Scientist: The target is accessory Sec system protein Asp3 from Lactobacillus, possibly a single domain of it: MLYFGKERILTSSDGSGMKWNLLDGTADFRDAIHPYDSPIETNVKSPYGNRCFHGEKAWNYMAFPVKLIEGKTYCFSLSIRFANTAHYDMRGYDGDEVQFIKPHLFTDLSKVPVNEWLRPYAIFKAKKTTTYNMAISPADSIKADYGDYMLVEGDIPAEWNYSLKDFRKLVGGVNSPFIYRYSPELEVA

The starting minibinder is: DEPLKIIASSPIMVDGIKANLMATLDTETGDIMVLVHIATPNHPKVKKALAKLKKEVDELLRQ

Predicted structure:
């Protein structure tokens, strides 16, 4: 039963496992920035069919600006496929904007499988309300493909999804992928 | 209140691509839209997932 206004709202199957991405433009890096070097272009597609960038050096990275709210906990996840290994970790670092609760995407890059898509995550708390550049910086000795950046509030990683803003653009304009209006006769004809 | 609420999803794998189907409710208009990321509408797995999702949404609407 679906109500609107002062009545009951749907509570079952309310997108369990799926949430809106807090990062805009993650399917194609449209709204991403690269504050130093441009990303290395690649034709590799992510496990979700999204655009990737390739990193081979520090500062070959994309960042996604996002507004954080003081005191809230966030979970960042991504798809990554390593071409090689290294003898160090990959993690987030505490700073003026954030304090990591689970900083490590990887604790030991010498043990990561190569040429296999992985879905690591990190958890952090915002120390103040501010715009934060959500990013992973490649190291000089690590070669990898990166994609499917996903940020949600909470401490549980979510499957990649569009942001609410990106979804509204798909509904209101040129669509890729497919959008269907629901009806009792929902069919693809 | 969130203007678009995710009310149901159906995770599927199509040709090696994760293609979660997602039903959303516009809380202002009552419109429900189904997103099928990357998958084609005629793929058998997509059709099966749409039928399952429709059944779930229909059940929710009867409550």
């Amino acid at each position: 039963m679906l109500y609107f206004g002062k009545e009951r709202i749907l509570t079952s199957s309310d997108g369990s496992g799926m949430k809106w991405n807090l990062l805009d433009g993650t399917a194609d890096f449209r709204d991403a920035i690269h504050p130093y070097d441009s990303p290395i272009e690649t034709n590799v597609k992510s496990p979700y069919g999204n655009r990737c960038f390739h990193g081979e050096k520090a500062w070959n990275y994309m960042a996604f600006p996002v507004k954080l709210i003081e005191g809230k906990t966030y979970c960042f996840s991504l798809s990554i496929r390593f071409a090689n290994t290294a003898h160090y970790d990959m993690r987030g670092y505490d700073g003026d904007e954030v304090q990591f609760i689970k900083p490590h995407l990887f604790t030991d890059l010498s043990k990561v499988p190569v040429n296999e898509w992985l879905r690591p995550y990190a958890i952090f708390k915002a120390k103040k309300t501010t715009t934060y550049n959500m990013a992973i910086s490649p190291a000089d000795s690590i070669k990898a493909d990166y994609g499917d950046y996903m940020l949600v509030e909470g401490d549980i990683p979510a499957e990649w999804n569009y942001s609410l803003k990106d979804f509204r653009k798909l509904v209101g304009g040129v669509n890729s992928p497919f959008i269907y209006r629901y009806s009792p006769e929902l069919e693809v004809a | 209140d969130e203007p678009l609420k995710i009310i149901a999803s159906s995770p599927i794998m199509v040709d090696g691509i994760k293609a979660n189907l997602m039903a959303t409710l516009d809380t202002e208009t009552g419109d429900i839209m189904v997103l099928v990321h990357i998958a084609t509408p005629n793929h058998p797995k997509v059709k099966k997932a749409l039928a399952k999702l429709k059944k779930e949404v229909d059940e929710l609407l009867r409550q």

All structures and binding effects here are predictions, not measurements.

The first mutant is P11I, at a first-strand binder proline with no steady target contact. What happens?

Colleague: Predicted binding is improved, and this becomes the parent sequence. Ile11 rests against the target's Met18 and Glu159, probably burying more nonpolar surface. The pose shifts, and binder Lys18 and Asn20 gain hydrogen bonds to target Tyr48 and the Trp160 backbone, respectively.

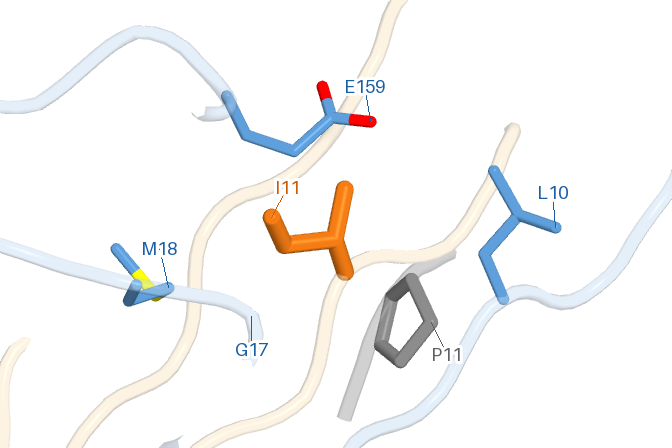
P11I near target Leu10, Met18 and Glu159, with the old side chain gray, the new one orange and target residues blue. These views use one predicted model apiece and draw its polar contacts as dashes; the text goes by what most predictions agree on, which may be fewer bonds.

Scientist: Asp58, in the binder's helix, hydrogen-bonds to target Tyr182. What does D58P do?

Colleague: It reduces predicted binding. Pro58 only grazes that tyrosine, and the pose shifts. Proline loses the hydrogen bond, but distortion of the helix may matter more.

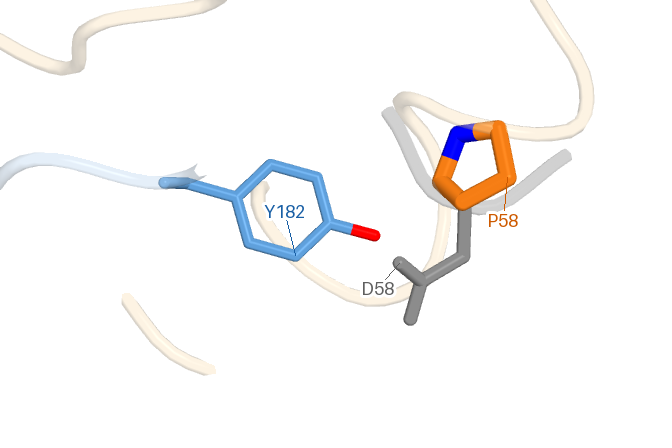
D58P beside target Tyr182, with the old binder laid onto the new pose.

Scientist: And I7H, where the binder's first strand just brushes target Ser13?

Colleague: Predicted binding is greatly reduced, and no reliable bound arrangement emerges. So faint a contact doesn't explain that; perhaps isoleucine supports the strand itself.

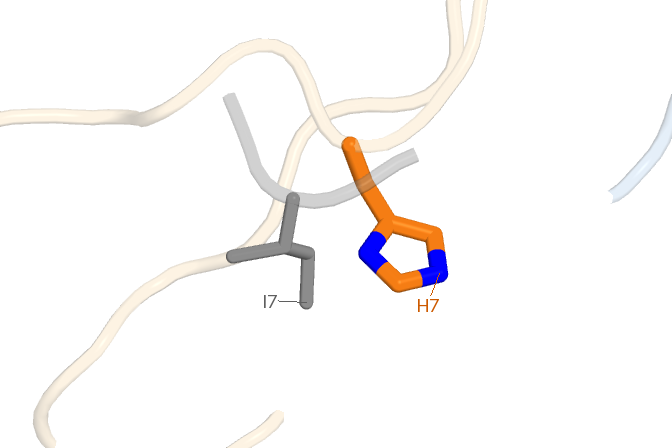
I7H, with no target residue near enough to draw.

Scientist: Next is M22L+H37T. Binder Met22, on the second strand, touches target Met18, Trp20, Asn161 and Phe167. Binder His37, on the third, hydrogen-bonds to target Asn50, Tyr162 and the Tyr48 backbone, and lies against Trp160.

Colleague: Predicted binding is reduced. Leu22 keeps only target Met18 and Trp20, while Thr37 touches Tyr162 without those hydrogen bonds. Both replacements may lack reach, though their effects can't be separated.

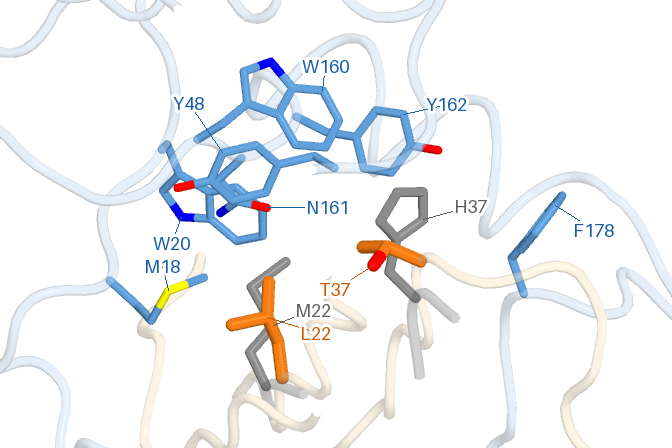
M22L+H37T among target Met18, Trp20, Tyr48 and Tyr162.

Scientist: What about I6T? This first-strand isoleucine sits against target Met18, Lys19 and Trp20.

Colleague: There is a large reduction in predicted binding. Thr6 merely skims target Ile9 and Trp20, suggesting it is too small and polar to cover the patch.

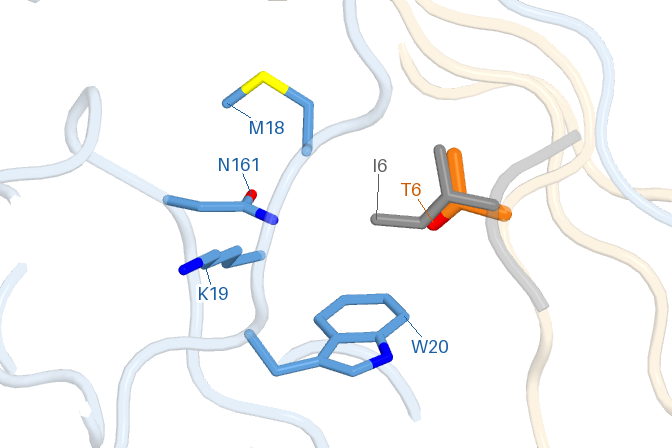
I6T near target Met18, Lys19 and Trp20.

Scientist: And I6D, replacing the same isoleucine?

Colleague: Predicted binding is again sharply reduced, with no dependable placement of the binder. Burying a charge against the target's methionine and tryptophan is probably costly.

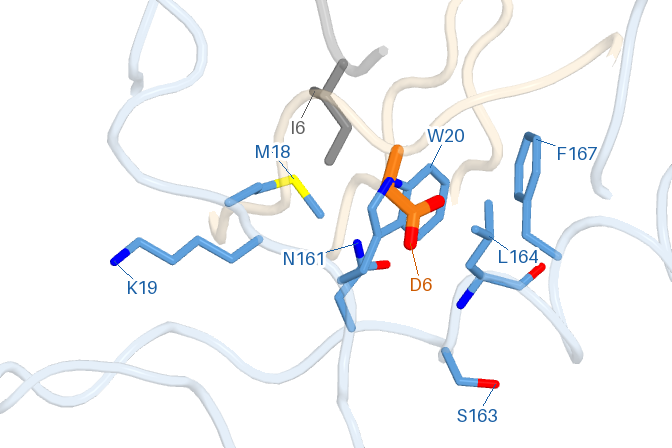
I6D laid onto the parent's pose, near target Met18, Lys19 and Trp20.

Scientist: M22F puts a ring where methionine meets target Met18, Trp20, Asn161 and Phe167. How does it fare?

Colleague: Predicted binding is essentially unchanged, so the parent sequence keeps Met22. Despite a shifted pose, phenylalanine reaches the same partners and apparently fills the same role.

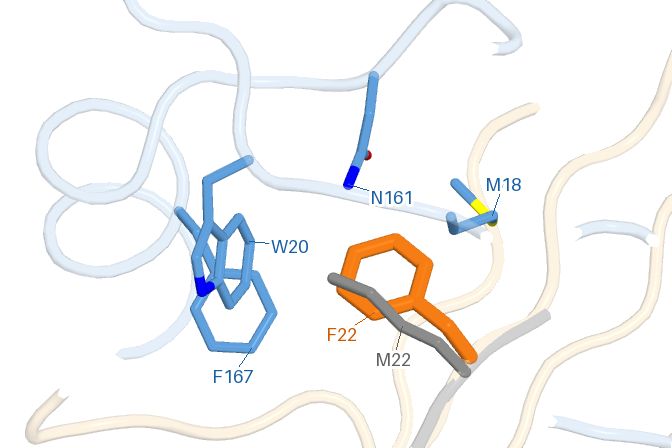
M22F among target Met18, Trp20, Asn161 and Phe167.

Scientist: D15N+M22F pairs that change with one at a binder loop aspartate lacking steady target contact.

Colleague: Predicted binding is greatly reduced. The pose shifts, but Phe22 keeps its partners and Asn15 finds no lasting ones. Since M22F alone is tolerated, D15N seems responsible, by itself or in combination. The contacts don't show why.

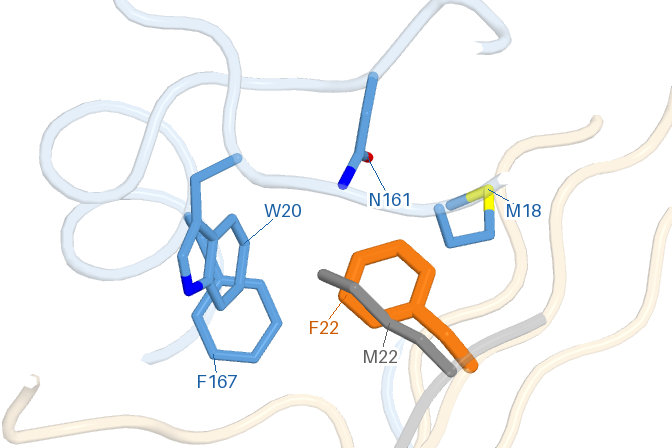
The M22F change of this pair, with target Met18, Trp20, Asn161 and Phe167.

Scientist: What of I32K+E56H? Binder Ile32, on the third strand, pairs backbones with target Tyr182 and leans against it. Glu56, in the binder's helix, has no stable target partner.

Colleague: The pair strongly reduces predicted binding. Lys32 loses the tyrosine, His56 scarcely reaches target Glu7, and binder Lys18 loses its hydrogen bonds to target Pro47 and Tyr48. Disturbed strand pairing is a plausible cause, but neither change is tested alone.

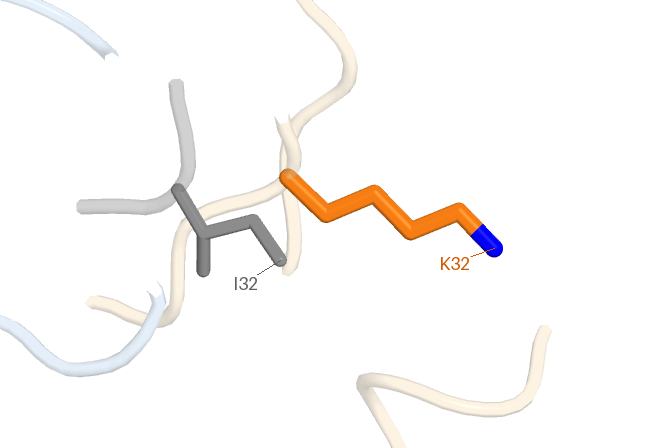
I32K, with the old binder laid onto the new pose and no target residue near enough to draw.

Scientist: D58E lengthens the binder aspartate that hydrogen-bonds to target Tyr182. What follows?

Colleague: Predicted binding is about the same, and Asp58 stays. Glu58 loses the bond and approaches the target's similarly charged Glu187. The bond thus seems dispensable, supporting helix distortion as the trouble with proline.

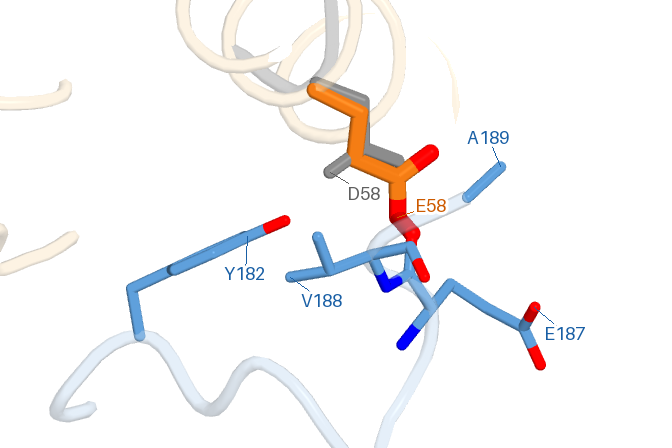
D58E near target Tyr182 and Glu187, with the old binder laid onto the new pose.

Scientist: And T24V, where the binder's second strand meets target Trp20 and Phe167?

Colleague: That improves predicted binding and joins P11I in the parent sequence. Val24 touches the same rings, while binder Leu4 gains packing against target Trp20 and Arg168. Swapping a hydroxyl for a methyl preserves the shape and likely suits these aromatic surroundings.

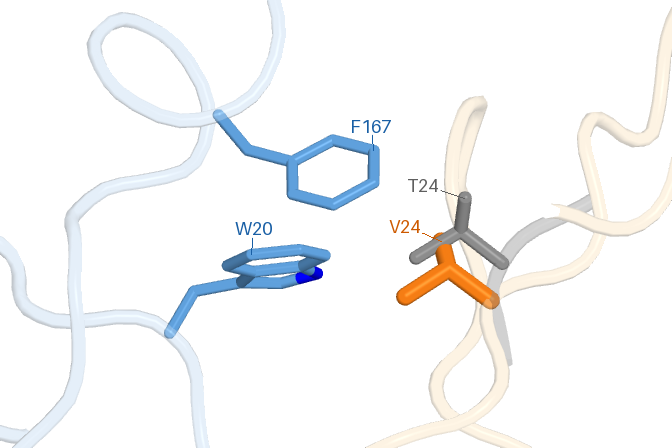
T24V beside target Trp20 and Phe167.

Scientist: Now S10T+K54E. The binder's first-strand Ser10 grazes target Ile9. Its helical Lys54 lies against target Tyr182, Pro184, Leu186 and Val188, hydrogen-bonding to the Pro184 backbone.

Colleague: Predicted binding is roughly unchanged, and neither is kept. Thr10 hydrogen-bonds to the target's Leu10 backbone and touches Thr11. Glu54 hydrogen-bonds to target Tyr180 and retains Tyr182, but loses the rest. Gains may offset losses.

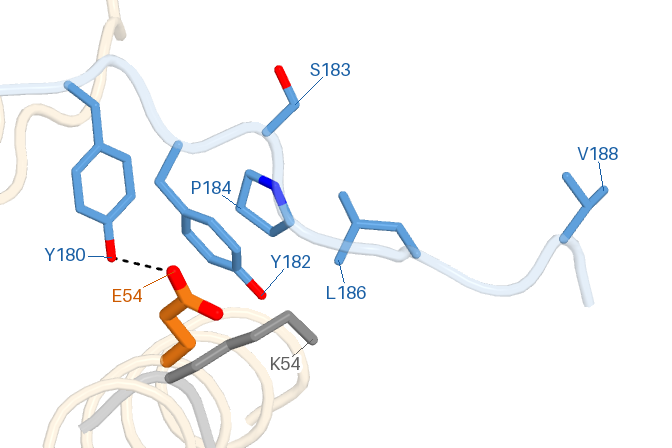
K54E near target Tyr180, Tyr182, Pro184 and Leu186.

Scientist: How about N20K? This second-strand asparagine touches target Met18 and hydrogen-bonds to the Trp160 backbone.

Colleague: It leaves predicted binding much the same, so Asn20 stays. Lys20 runs along target Met18, Trp160 and Asn161, bonding to Asn161 instead, which looks like an even exchange.

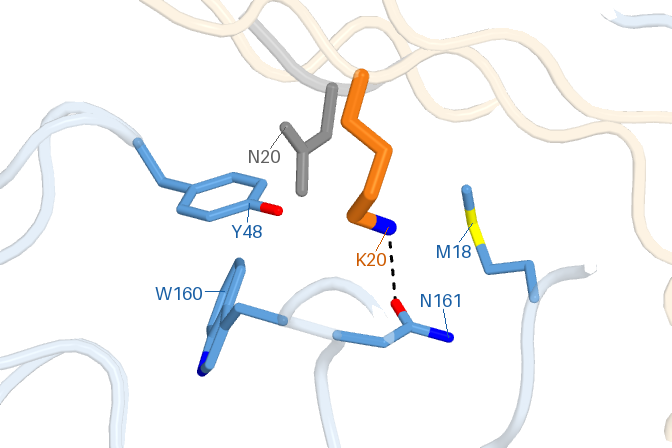
N20K among target Met18, Tyr48, Trp160 and Asn161.

Scientist: On that strand, binder Ile17 rests on target Gly49. What does I17M do?

Colleague: Predicted binding is effectively unchanged, and the parent sequence stands. Met17 contacts target Pro47 instead, seemingly trading one loop contact for a comparable one.

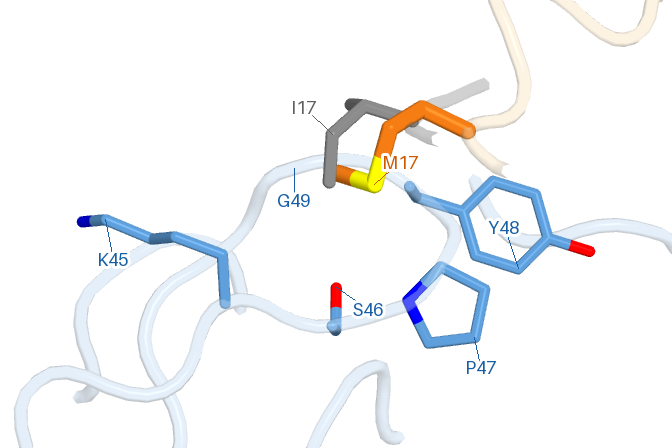
I17M beside target Pro47, Tyr48 and Gly49.

Scientist: V34I+L35A alters the binder's third strand. Val34 pairs backbones with target Tyr180, and Leu35 touches target Tyr162, Phe167, Pro177 and Ile179.

Colleague: Predicted binding is improved, and both changes enter the parent sequence. Ile34 keeps the backbone pairing, while Ala35 retains only target Phe167. Elsewhere, binder Pro3, Ile17 and Leu50 pick up target Arg168, Tyr48 and Tyr180, respectively, though other contacts disappear. The binder may settle more comfortably, but the contacts give no clear explanation, and neither change can take sole credit.

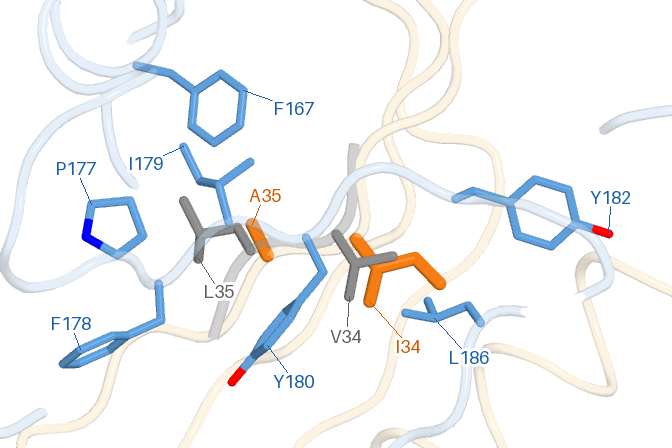
V34I+L35A near target Phe167, Pro177, Ile179 and Tyr180.

Scientist: Binder Ile7 now lies against target Ile9. What happens with I7V?

Colleague: Predicted binding hardly moves, and isoleucine stays. Val7 only brushes target Leu10, Thr11 and Ser12. Tolerance of valine, unlike histidine earlier, suggests that a branched, strand-favoring residue matters more than the contact.

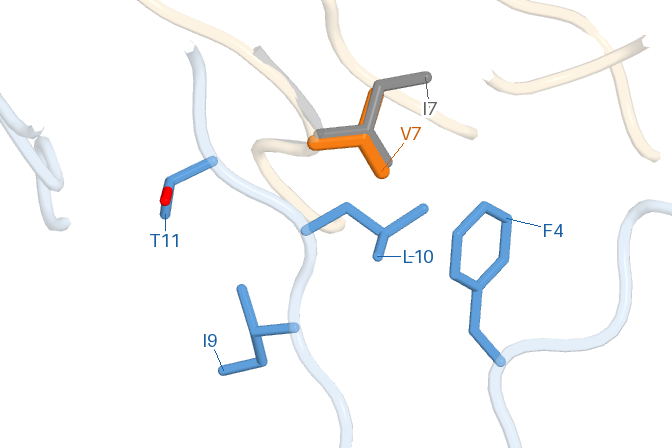
I7V near target Phe4, Ile9, Leu10 and Thr11.

Scientist: And I6Y+H37Y? Binder Ile6 still covers target Met18, Lys19 and Trp20, while His37's hydrogen bonds now also include target Ser176.

Colleague: Predicted binding is severely reduced, with no trustworthy pose. Either tyrosine could crowd a closely fitted site, but the pair doesn't reveal which matters.

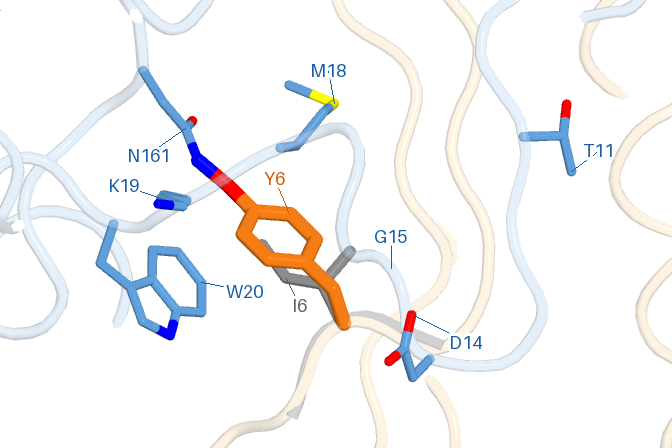
I6Y near target Met18, Lys19 and Trp20.

Scientist: What about A8K, at a first-strand alanine that skims target Thr11 and Ser12?

Colleague: Predicted binding is about unchanged, and alanine stays. Lys8 makes no persistent target contact, so its charge probably contributes little.

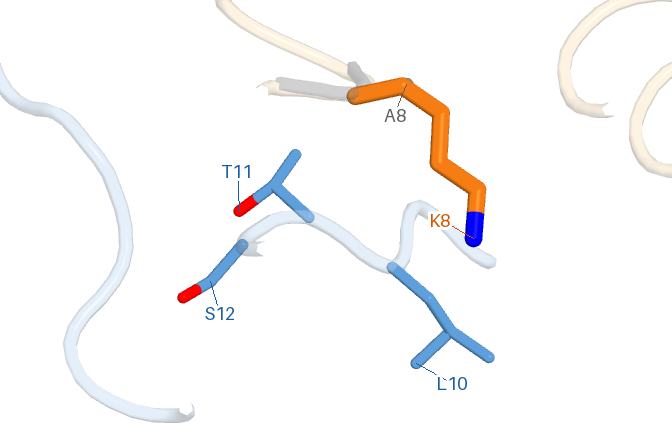
A8K near target Leu10, Thr11 and Ser12.

Scientist: Which design comes out best overall?

Colleague: The one carrying P11I+T24V+V34I+L35A, with predicted binding greatly improved over the start and a confidently modelled interface: DEPLKIIASSIIMVDGIKANLMAVLDTETGDIMIAVHIATPNHPKVKKALAKLKKEVDELLRQ

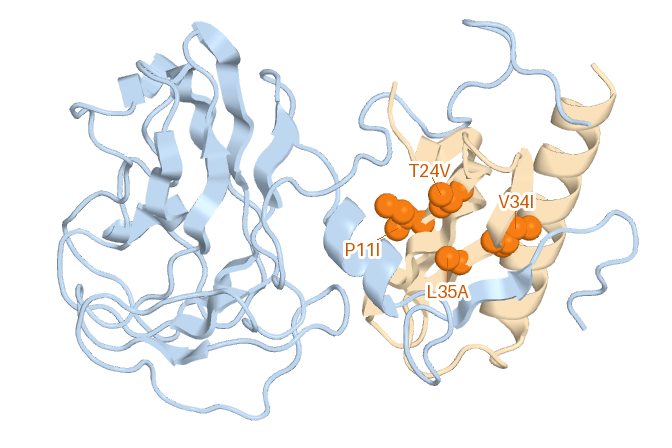
The final complex, with the target pale blue, the binder pale orange and side chains differing from the start as orange spheres.

Scientist: So what does this target want from a binder?

Colleague: The predictions favor nonpolar cover for the target's Met18, Trp20 and Phe167. The binder supplies it with Leu4, Ile6, Ile11, Val24 and methionine or phenylalanine at 22. They also favor backbone pairing of binder positions 32, 34 and 36 with target Tyr182, Tyr180 and Phe178, with Ile34 and a small Ala35 preferred as a pair. Binder His37 and Lys18 provide polar contacts around target Tyr48, and position 7 suits isoleucine or valine.

They argue against small polar or acidic residues at binder position 6, histidine at 7 and proline at 58. M22L+H37T, D15N+M22F, I32K+E56H and I6Y+H37Y are also disfavored, with the caution that each is judged as a combination.